The starting design is a 120-residue nanobody directed at a sequence from 50S ribosomal protein L9 of Bdellovibrio bacteriovorus. All structures and binding outcomes here are computational estimates, and none has been measured.

Target sequence: MQRVAEAKKKKALAERQELLNKINGTTVTFKLAAGETDKLFGTVTTTDISKELQKMGHSVDRRDIHLEEPIKVLGQHKAVVRYSEGMEAKIQIAVERA

Starting binder: EVQLVESGGGLVQPGGSLRLSCTTSTSLSNIAAMGWYRQAPGKQRELVASIYSDGDTFYADSMKGRFTISRDNARNTVFLEMNNLTTEDTAVYYCNAYVFVGRIYTEKYWGQGTQVTVSS

Predicted structure:
């Protein structure tokens, strides 16, 4: 019983680390309409980023995605996927005019 | 399919005022932004003013202080109040709208335009 639970925990941890290795340094791109000052008509959220990562083949829960600032304008932004201290990946968010 | 209908254009003397209206076939709650553009003979179409769903407005520098964009959600209508008009404001004025087709994605629609003529 105890050995099976520990093996599952190790497998889950390894799968998370492999995912982080695959996505670290990647770019997630959004092509959106924007006003004359590059202001988006809505805000790109962690939910939107999670959905786009899923389309790229990466299953990442929105609660594990972190933004320093809301994404409200065109340009380059940064996001972090973090499961714990030392288990994180940095991704670029590119918001381009459609 | 969204339809935009402009009205309120016409002939006005220099220094006069006009109020343009743009009525949409959809609720303004479905619209991310609406704006007014104009095109004078021999010139490119240019932005006049925009109003966003959050209530923020934007005005081109040459219109600042003379023009006011506003909306009436109950009537599905956006207005452009134009004051202190000059002959250089003579143009066809177009309404446009960005309508949500997803949470952050939009489609753009244009009206047919309404003529504004400023002349003695």
């Amino acid at each position: 019983m105890q050995r099976v639970a520990e093996a599952k925990k190790k497998k889950a941890l390894a799968e998370r680390q492999e995912l982080l290795n695959k996505i670290n340094g990647t770019t997630v791109t959004f092509k959106l309409a924007a006003g004359e000052t590059d202001k988006l008509f809505g805000t790109v959220t962690t939910t939107d980023i999670s959905k786009e990562l899923q389309k790229m083949g990466h299953s990442v829960d929105r609660r594990d995605i972190h933004l320093e600032e809301p994404i409200k304008v065109l340009g380059q932004h940064k996001a972090v996927v973090r499961y714990s201290e030392g288990m994180e990946a940095k991704i670029q968010i590119a918001v381009e005019r459609a | 399919e969204v339809q935009l209908v402009e009205s309120g254009g016409g002939l006005v003397q220099p220094g006069g005022s006009l109020r343009l209206s743009c009525t949409t076939s959809t609720s303004l709650s479905n619209i991310a932004a609406m704006g007014w553009y104009r095109q004078a003979p021999g010139k490119q179409r240019e932005l006049v003013a925009s109003i966003y769903s959050d209530g923020d407005t934007f005005y081109a520098d040459s219109m600042k202080g003379r023009f006011t964009i506003s909306r009436d959600n109950a009537r599905n209508t956006v207005f452009l109040e134009m004051n202190n008009l000059t002959t250089e404001d003579t143009a066809v004025y177009y309404c446009n709208a960005y309508v949500f087709v997803g949470r952050i994605y939009t489609e753009k629609y244009w009206g047919q335009g309404t003529q504004v003529t400023v002349s003695s």

Residues are numbered sequentially along each chain, not by an antibody scheme.

The binder sits mainly on a target loop, where F41 is flanked by the binder's A32 and A33 (CDR1), Y52 (CDR2) and Y98 (CDR3). The binder's D54 and D56 form salt bridges with target K39, while its F58 and framework L47 lie against target E36. Further along CDR3, residues 103 to 105 reach the target's strand residues F30 and L32 and its helix residue D48.

Each step edits the template, meaning the best design so far, and is compared with it.

## Step 1: F100L

Q: The binder's F100, in CDR3, only grazes target F41. Is F100L predicted to hurt binding?

A: Yes, it hurts predicted binding, and the template stays. The variant has no reliable pose from which to read contacts. One inference is that a flat ring serves better beside F41 than leucine's smaller, branched side chain.

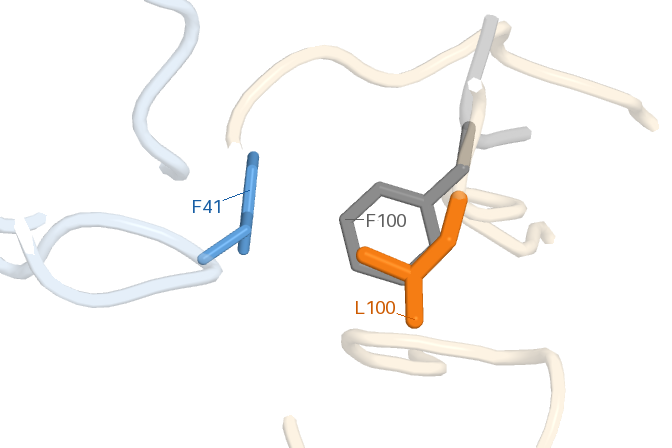
F100L beside target F41, with the old side chain in gray, the new one in orange and target residues in blue. Only one of the repeated predictions is pictured each time, with dashes for its possible hydrogen bonds; some don't hold up in repeat predictions, and the text doesn't count them.

## Step 2: R103I

Q: In CDR3, R103 forms a salt bridge with target D48 and a hydrogen bond to the backbone of target T43. Does R103I reduce the binder's predicted affinity?

A: Yes, it reduces it sharply, and the edit is dropped. No dependable pose emerges. A stiff, branched, nonpolar side chain probably fits badly in these polar surroundings.

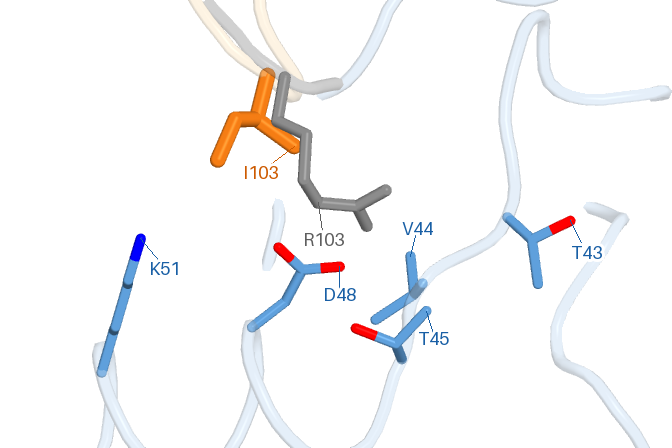
R103I laid onto the earlier design's pose, near target T43, T45 and D48.

## Step 3: I104V

Q: The next CDR3 residue, I104, rests against target F30, L32 and D48. Is the I104V variant predicted to bind more tightly than the template?

A: No, modelled binding is weaker, so I104 stays. The variant's placement is uncertain. Valine is one carbon smaller and may be too short to cover the hydrophobic patch at F30 and L32.

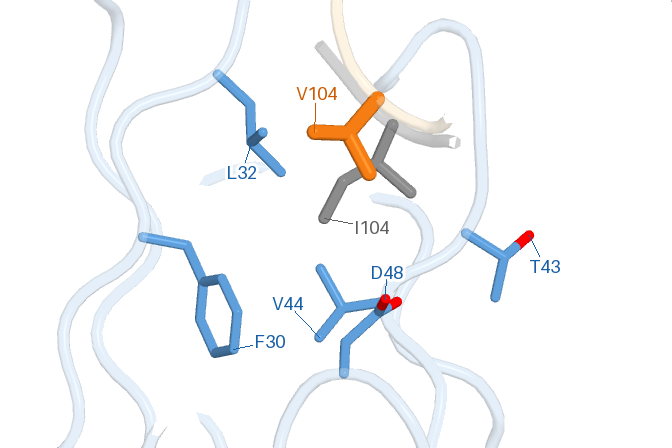
I104V with target F30, L32 and D48.

## Step 4: I104L

Q: Does I104L, which moves the branch point of that same side chain against target F30, L32 and D48, hurt predicted binding?

A: No, it is essentially unchanged, and the template keeps I104. Leucine holds on to target L32 and meets G42 instead of F30 and D48. Elsewhere, the binder's Y37 gains contact with target E36, its Y52 hydrogen-bonds to target T37 and its T106 settles against target F41, while its Y98 leaves target A33. These shifts seem to balance, suggesting that enough hydrophobic bulk matters more than exact shape.

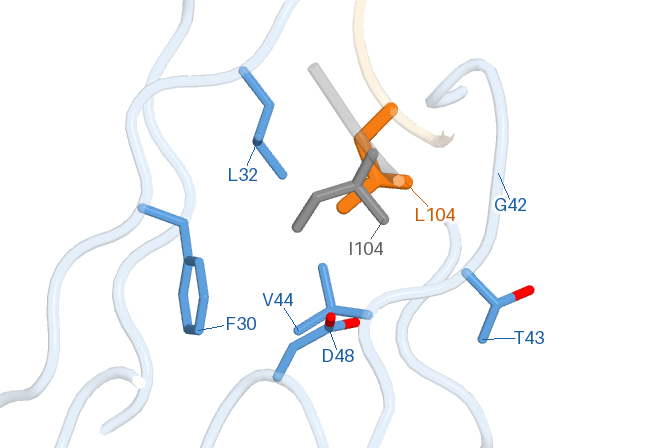
I104L with target F30, L32, G42 and D48.

## Step 5: E107Q

Q: E107, in CDR3, has no lasting contact with the target. Does removing its charge with E107Q reduce the expected affinity?

A: No, it leaves it about as it is, and the edit is not kept. Glutamine also stays clear of the target, so this charge probably matters little to the interface.

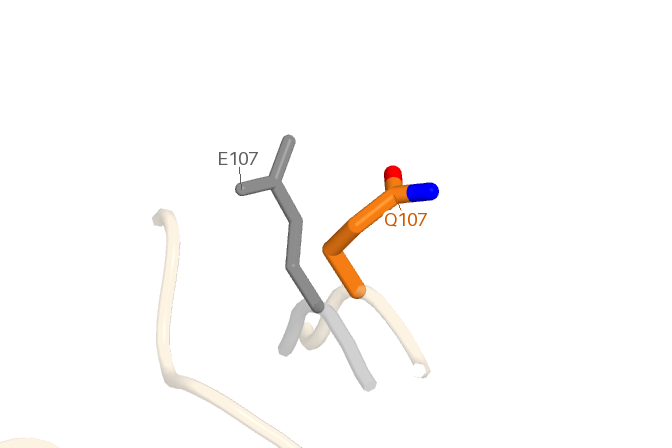
E107Q, with no target residue close enough to be drawn.

## Step 6: Y52F

Q: In CDR2, Y52 lies against target K39 and F41. Does the Y52F variant bind more tightly than the template in the prediction?

A: No, predicted binding is weaker, and the template stands. The variant cannot be placed with confidence. Only the hydroxyl is removed, which suggests that a wholly nonpolar side chain is a poor match for this largely polar target loop.

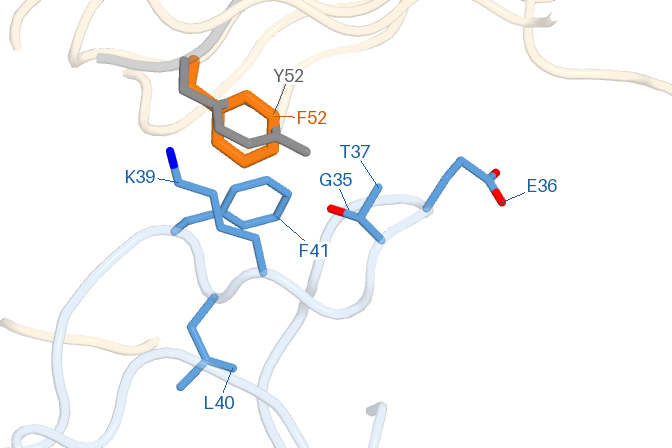
Y52F with target E36, T37, K39 and F41.

## Step 7: Y98H

Q: Y98, in CDR3, touches target A33 and F41. Does Y98H hurt computed binding?

A: No, it is much the same, and Y98 remains. Histidine keeps the contact with F41 but loses target A33. A smaller ring apparently suffices as long as it reaches F41.

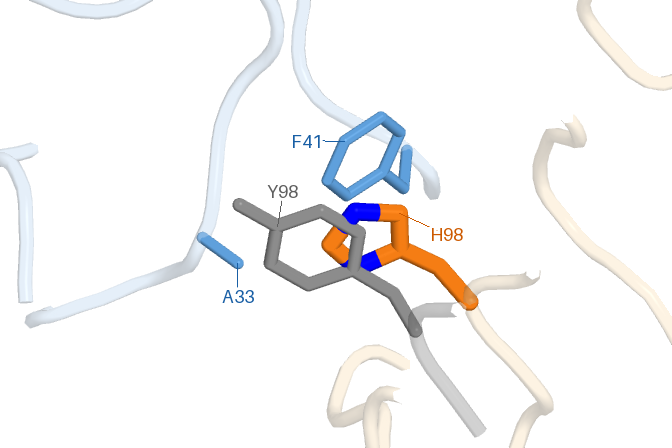
Y98H with target A33 and F41.

## Step 8: A32L

Q: The binder's A32, in CDR1, sits against target F41. Is A32L expected to reduce affinity?

A: Yes, predicted affinity falls steeply, and the edit is discarded. There is no trustworthy pose. Alanine's methyl group already reaches F41, so leucine likely crowds the space that the target's ring needs.

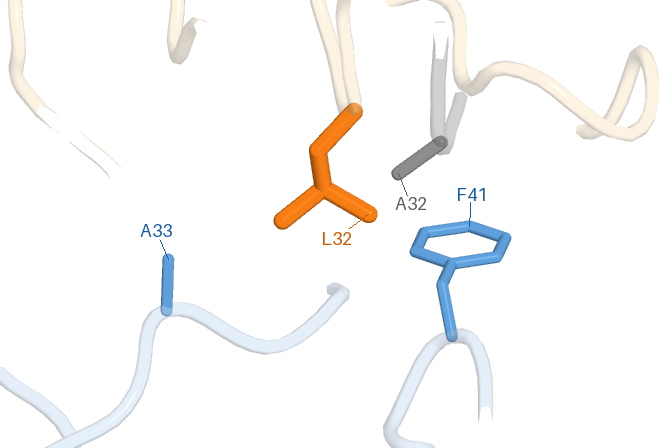
A32L with target A33 and F41.

## Step 9: Y105H

Q: Y105, in CDR3, leans on target L32. Is the Y105H variant predicted to bind more tightly than the template?

A: No, modelled binding is essentially unchanged, so the template carries on. Histidine also leans on L32, and its flat ring probably offers a similar surface.

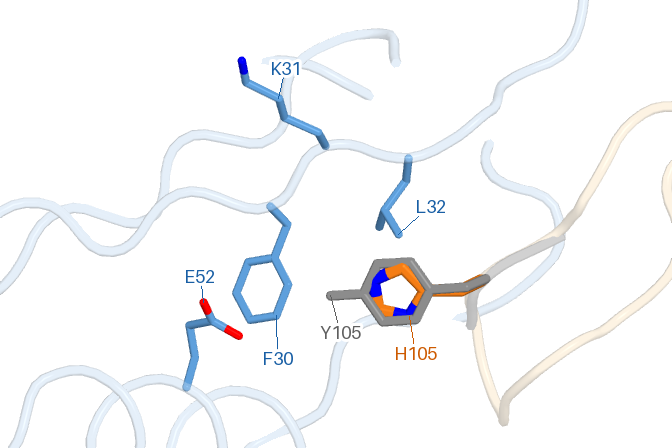
Y105H with target F30, K31, L32 and E52.

## Step 10: R103G

Q: R103G removes the side chain that pairs with target D48 and hydrogen-bonds to the T43 backbone. Does it hurt predicted binding?

A: No, it hardly changes, and R103 stays. Glycine makes no persistent target contact, so the contacts do not explain this result. Arginine's bonds appear dispensable, or glycine's flexibility may offset their loss. The damage in step 2 therefore probably comes from what isoleucine adds.

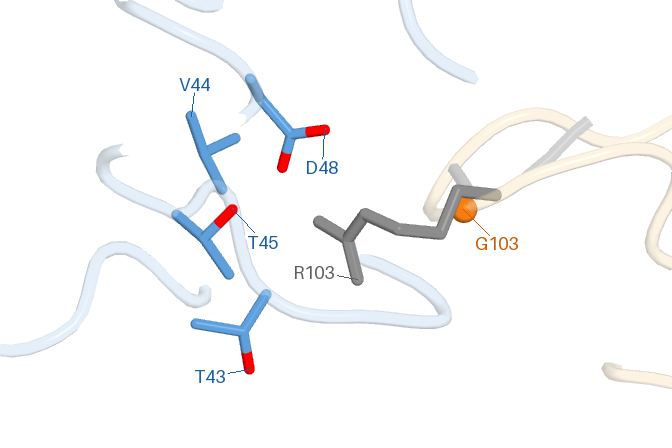
R103G with target T43, V44, T45 and D48.

## Step 11: Y105L

Q: Does Y105L, which puts an aliphatic side chain in place of the ring against target L32, reduce computed affinity?

A: Yes, it reduces it, and Y105 is retained. The variant finds no convincing pose. Since histidine is tolerated, the position seems to prefer a flat ring, a polar group or both, perhaps because the target's charged K31 and E52 lie nearby.

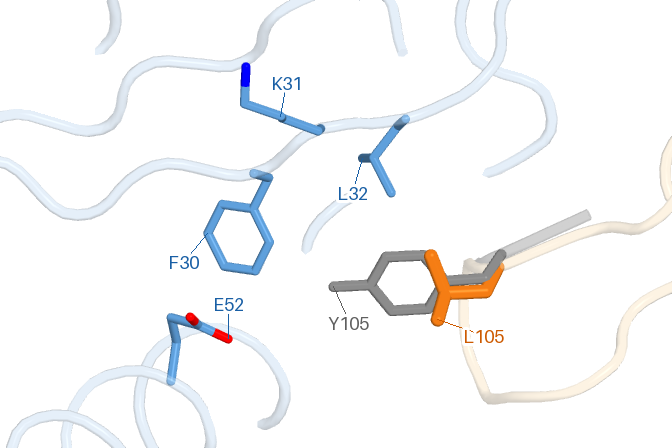
Y105L with target F30, K31, L32 and E52.

## Step 12: T106G

Q: T106, in CDR3, just brushes target A33 and F41. Is the T106G variant expected to bind more tightly than the template?

A: No, predicted binding is weaker, and T106 stays. The resulting pose is unreliable. Such faint contacts hardly explain the loss, but threonine may steady the shape of CDR3, which glycine would loosen.

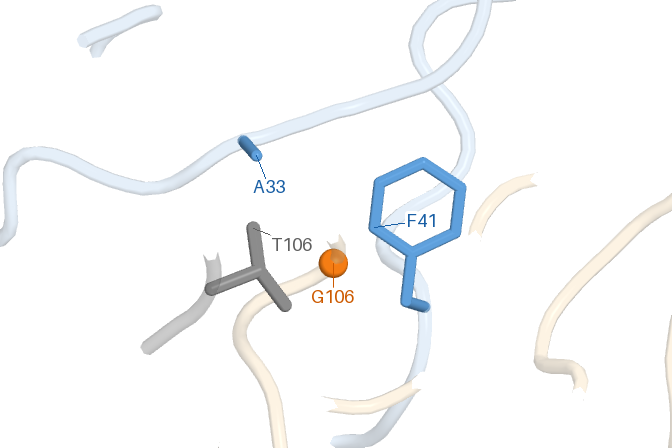
T106G with target A33 and F41.

## Step 13: F58D

Q: In CDR2, F58 lies across target E36 and T37. Does F58D hurt modelled binding?

A: No, it stays about level, and the template keeps F58. Aspartate gives up the ring's packing and forms a hydrogen bond with T37. On this polar stretch, one kind of contact seems able to replace the other.

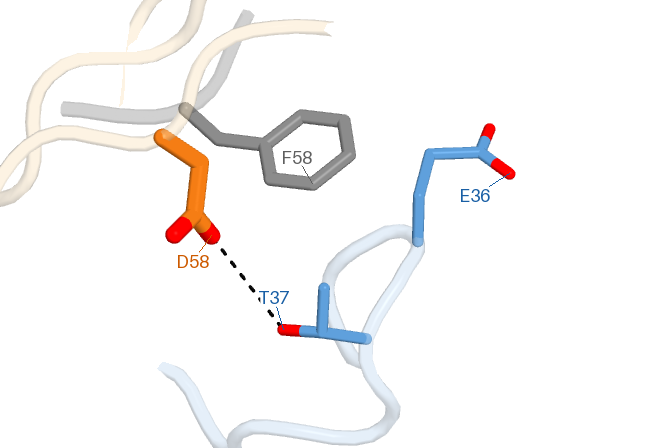
F58D with target E36 and T37.

## Step 14: R103Y

Q: R103Y puts an aromatic ring where arginine bonds to target D48 and the T43 backbone. Does it reduce predicted affinity?

A: Yes, it reduces it, though less than isoleucine does, and the edit is set aside. No firm pose is found. Together, the variants suggest that this site accepts a flexible, positively charged side chain or none at all, but resists stiff, largely nonpolar bulk.

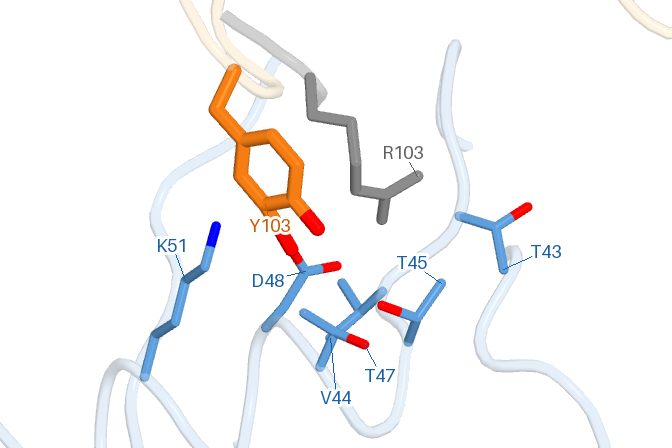
R103Y with target T43, T45, D48 and K51.

## Step 15: Y52Q

Q: Y52Q replaces the ring lying against target K39 and F41 with a flexible amide side chain. Is this variant predicted to bind more tightly than the template?

A: Yes, it binds much more tightly in the model and becomes the new template. Glutamine keeps the contact with F41 and loses the one with K39, so the contacts alone do not explain the gain. Given the loss with phenylalanine, a plausible reading is that this position needs polarity, and that a slimmer side chain lets the target loop settle more comfortably.

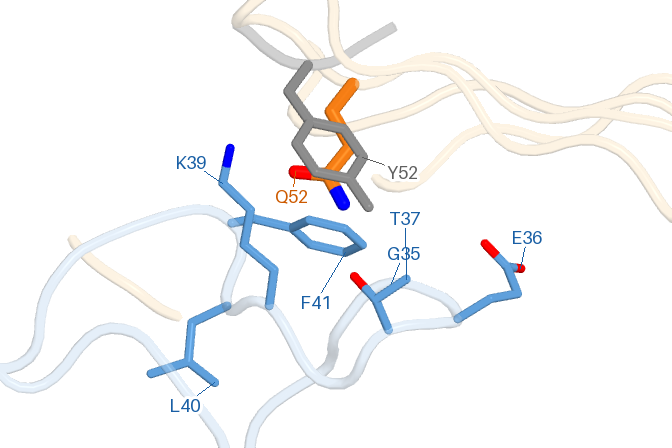
Y52Q with target E36, T37, K39 and F41.

## Step 16: F100W

Q: In the template that now carries Q52, F100 still makes only glancing contact with target F41. Does F100W hurt predicted binding?

A: No, it helps, and the edit is carried forward. Tryptophan packs against F41 where phenylalanine scarcely reaches it. Its broader ring system probably closes a gap, which also fits the loss seen with the smaller leucine in step 1.

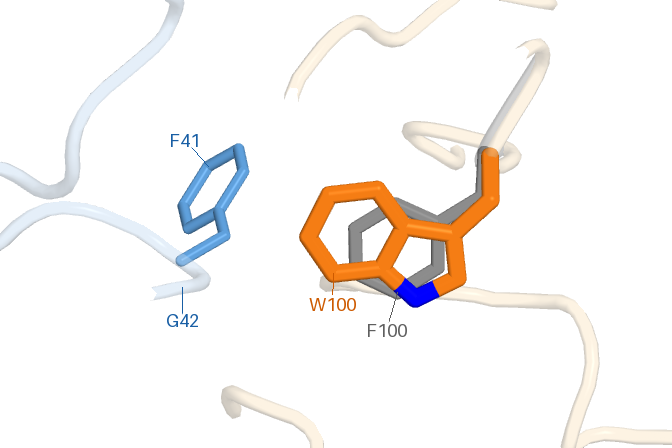
F100W with target F41 and G42.

## The final design

The best design overall carries Y52Q and F100W. Its predicted binding is far better than the starting design's, and its interface is modelled with confidence. The binder's S50 also hydrogen-bonds to target E36, and its R103 packs against target D48 while keeping the salt bridge.

Final binder: EVQLVESGGGLVQPGGSLRLSCTTSTSLSNIAAMGWYRQAPGKQRELVASIQSDGDTFYADSMKGRFTISRDNARNTVFLEMNNLTTEDTAVYYCNAYVWVGRIYTEKYWGQGTQVTVSS

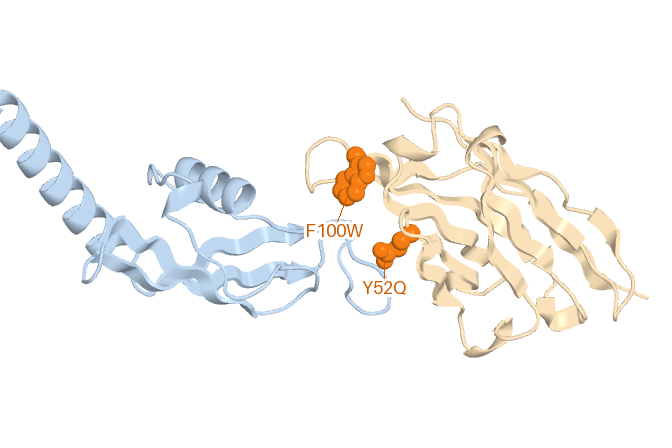
The whole final complex, with the target in pale blue, the binder in pale orange and the side chains that differ from the start as orange spheres.

## What this target wants

The predictions favor a close fit around target F41, built from binder positions 32, 33, 52, 98 and 100. They favor small alanine at 32, slim and polar glutamine at 52, and broad tryptophan at 100, with tyrosine or histidine at 98.

At target F30 and L32, they favor a hydrophobic side chain the size of isoleucine or leucine at binder position 104, next to a polar ring at 105. Binder position 103 accepts arginine or glycine, 58 accepts phenylalanine or aspartate, and the charge at 107 seems unimportant. The binder's D54 and D56 pair with target K39 in both the starting and final models, but their importance is untested.

In the binder, the predictions argue against added bulk at 32, a purely nonpolar ring at 52, smaller aliphatic side chains at 100 or 104, stiff hydrophobic bulk at 103, leucine at 105 and glycine at 106.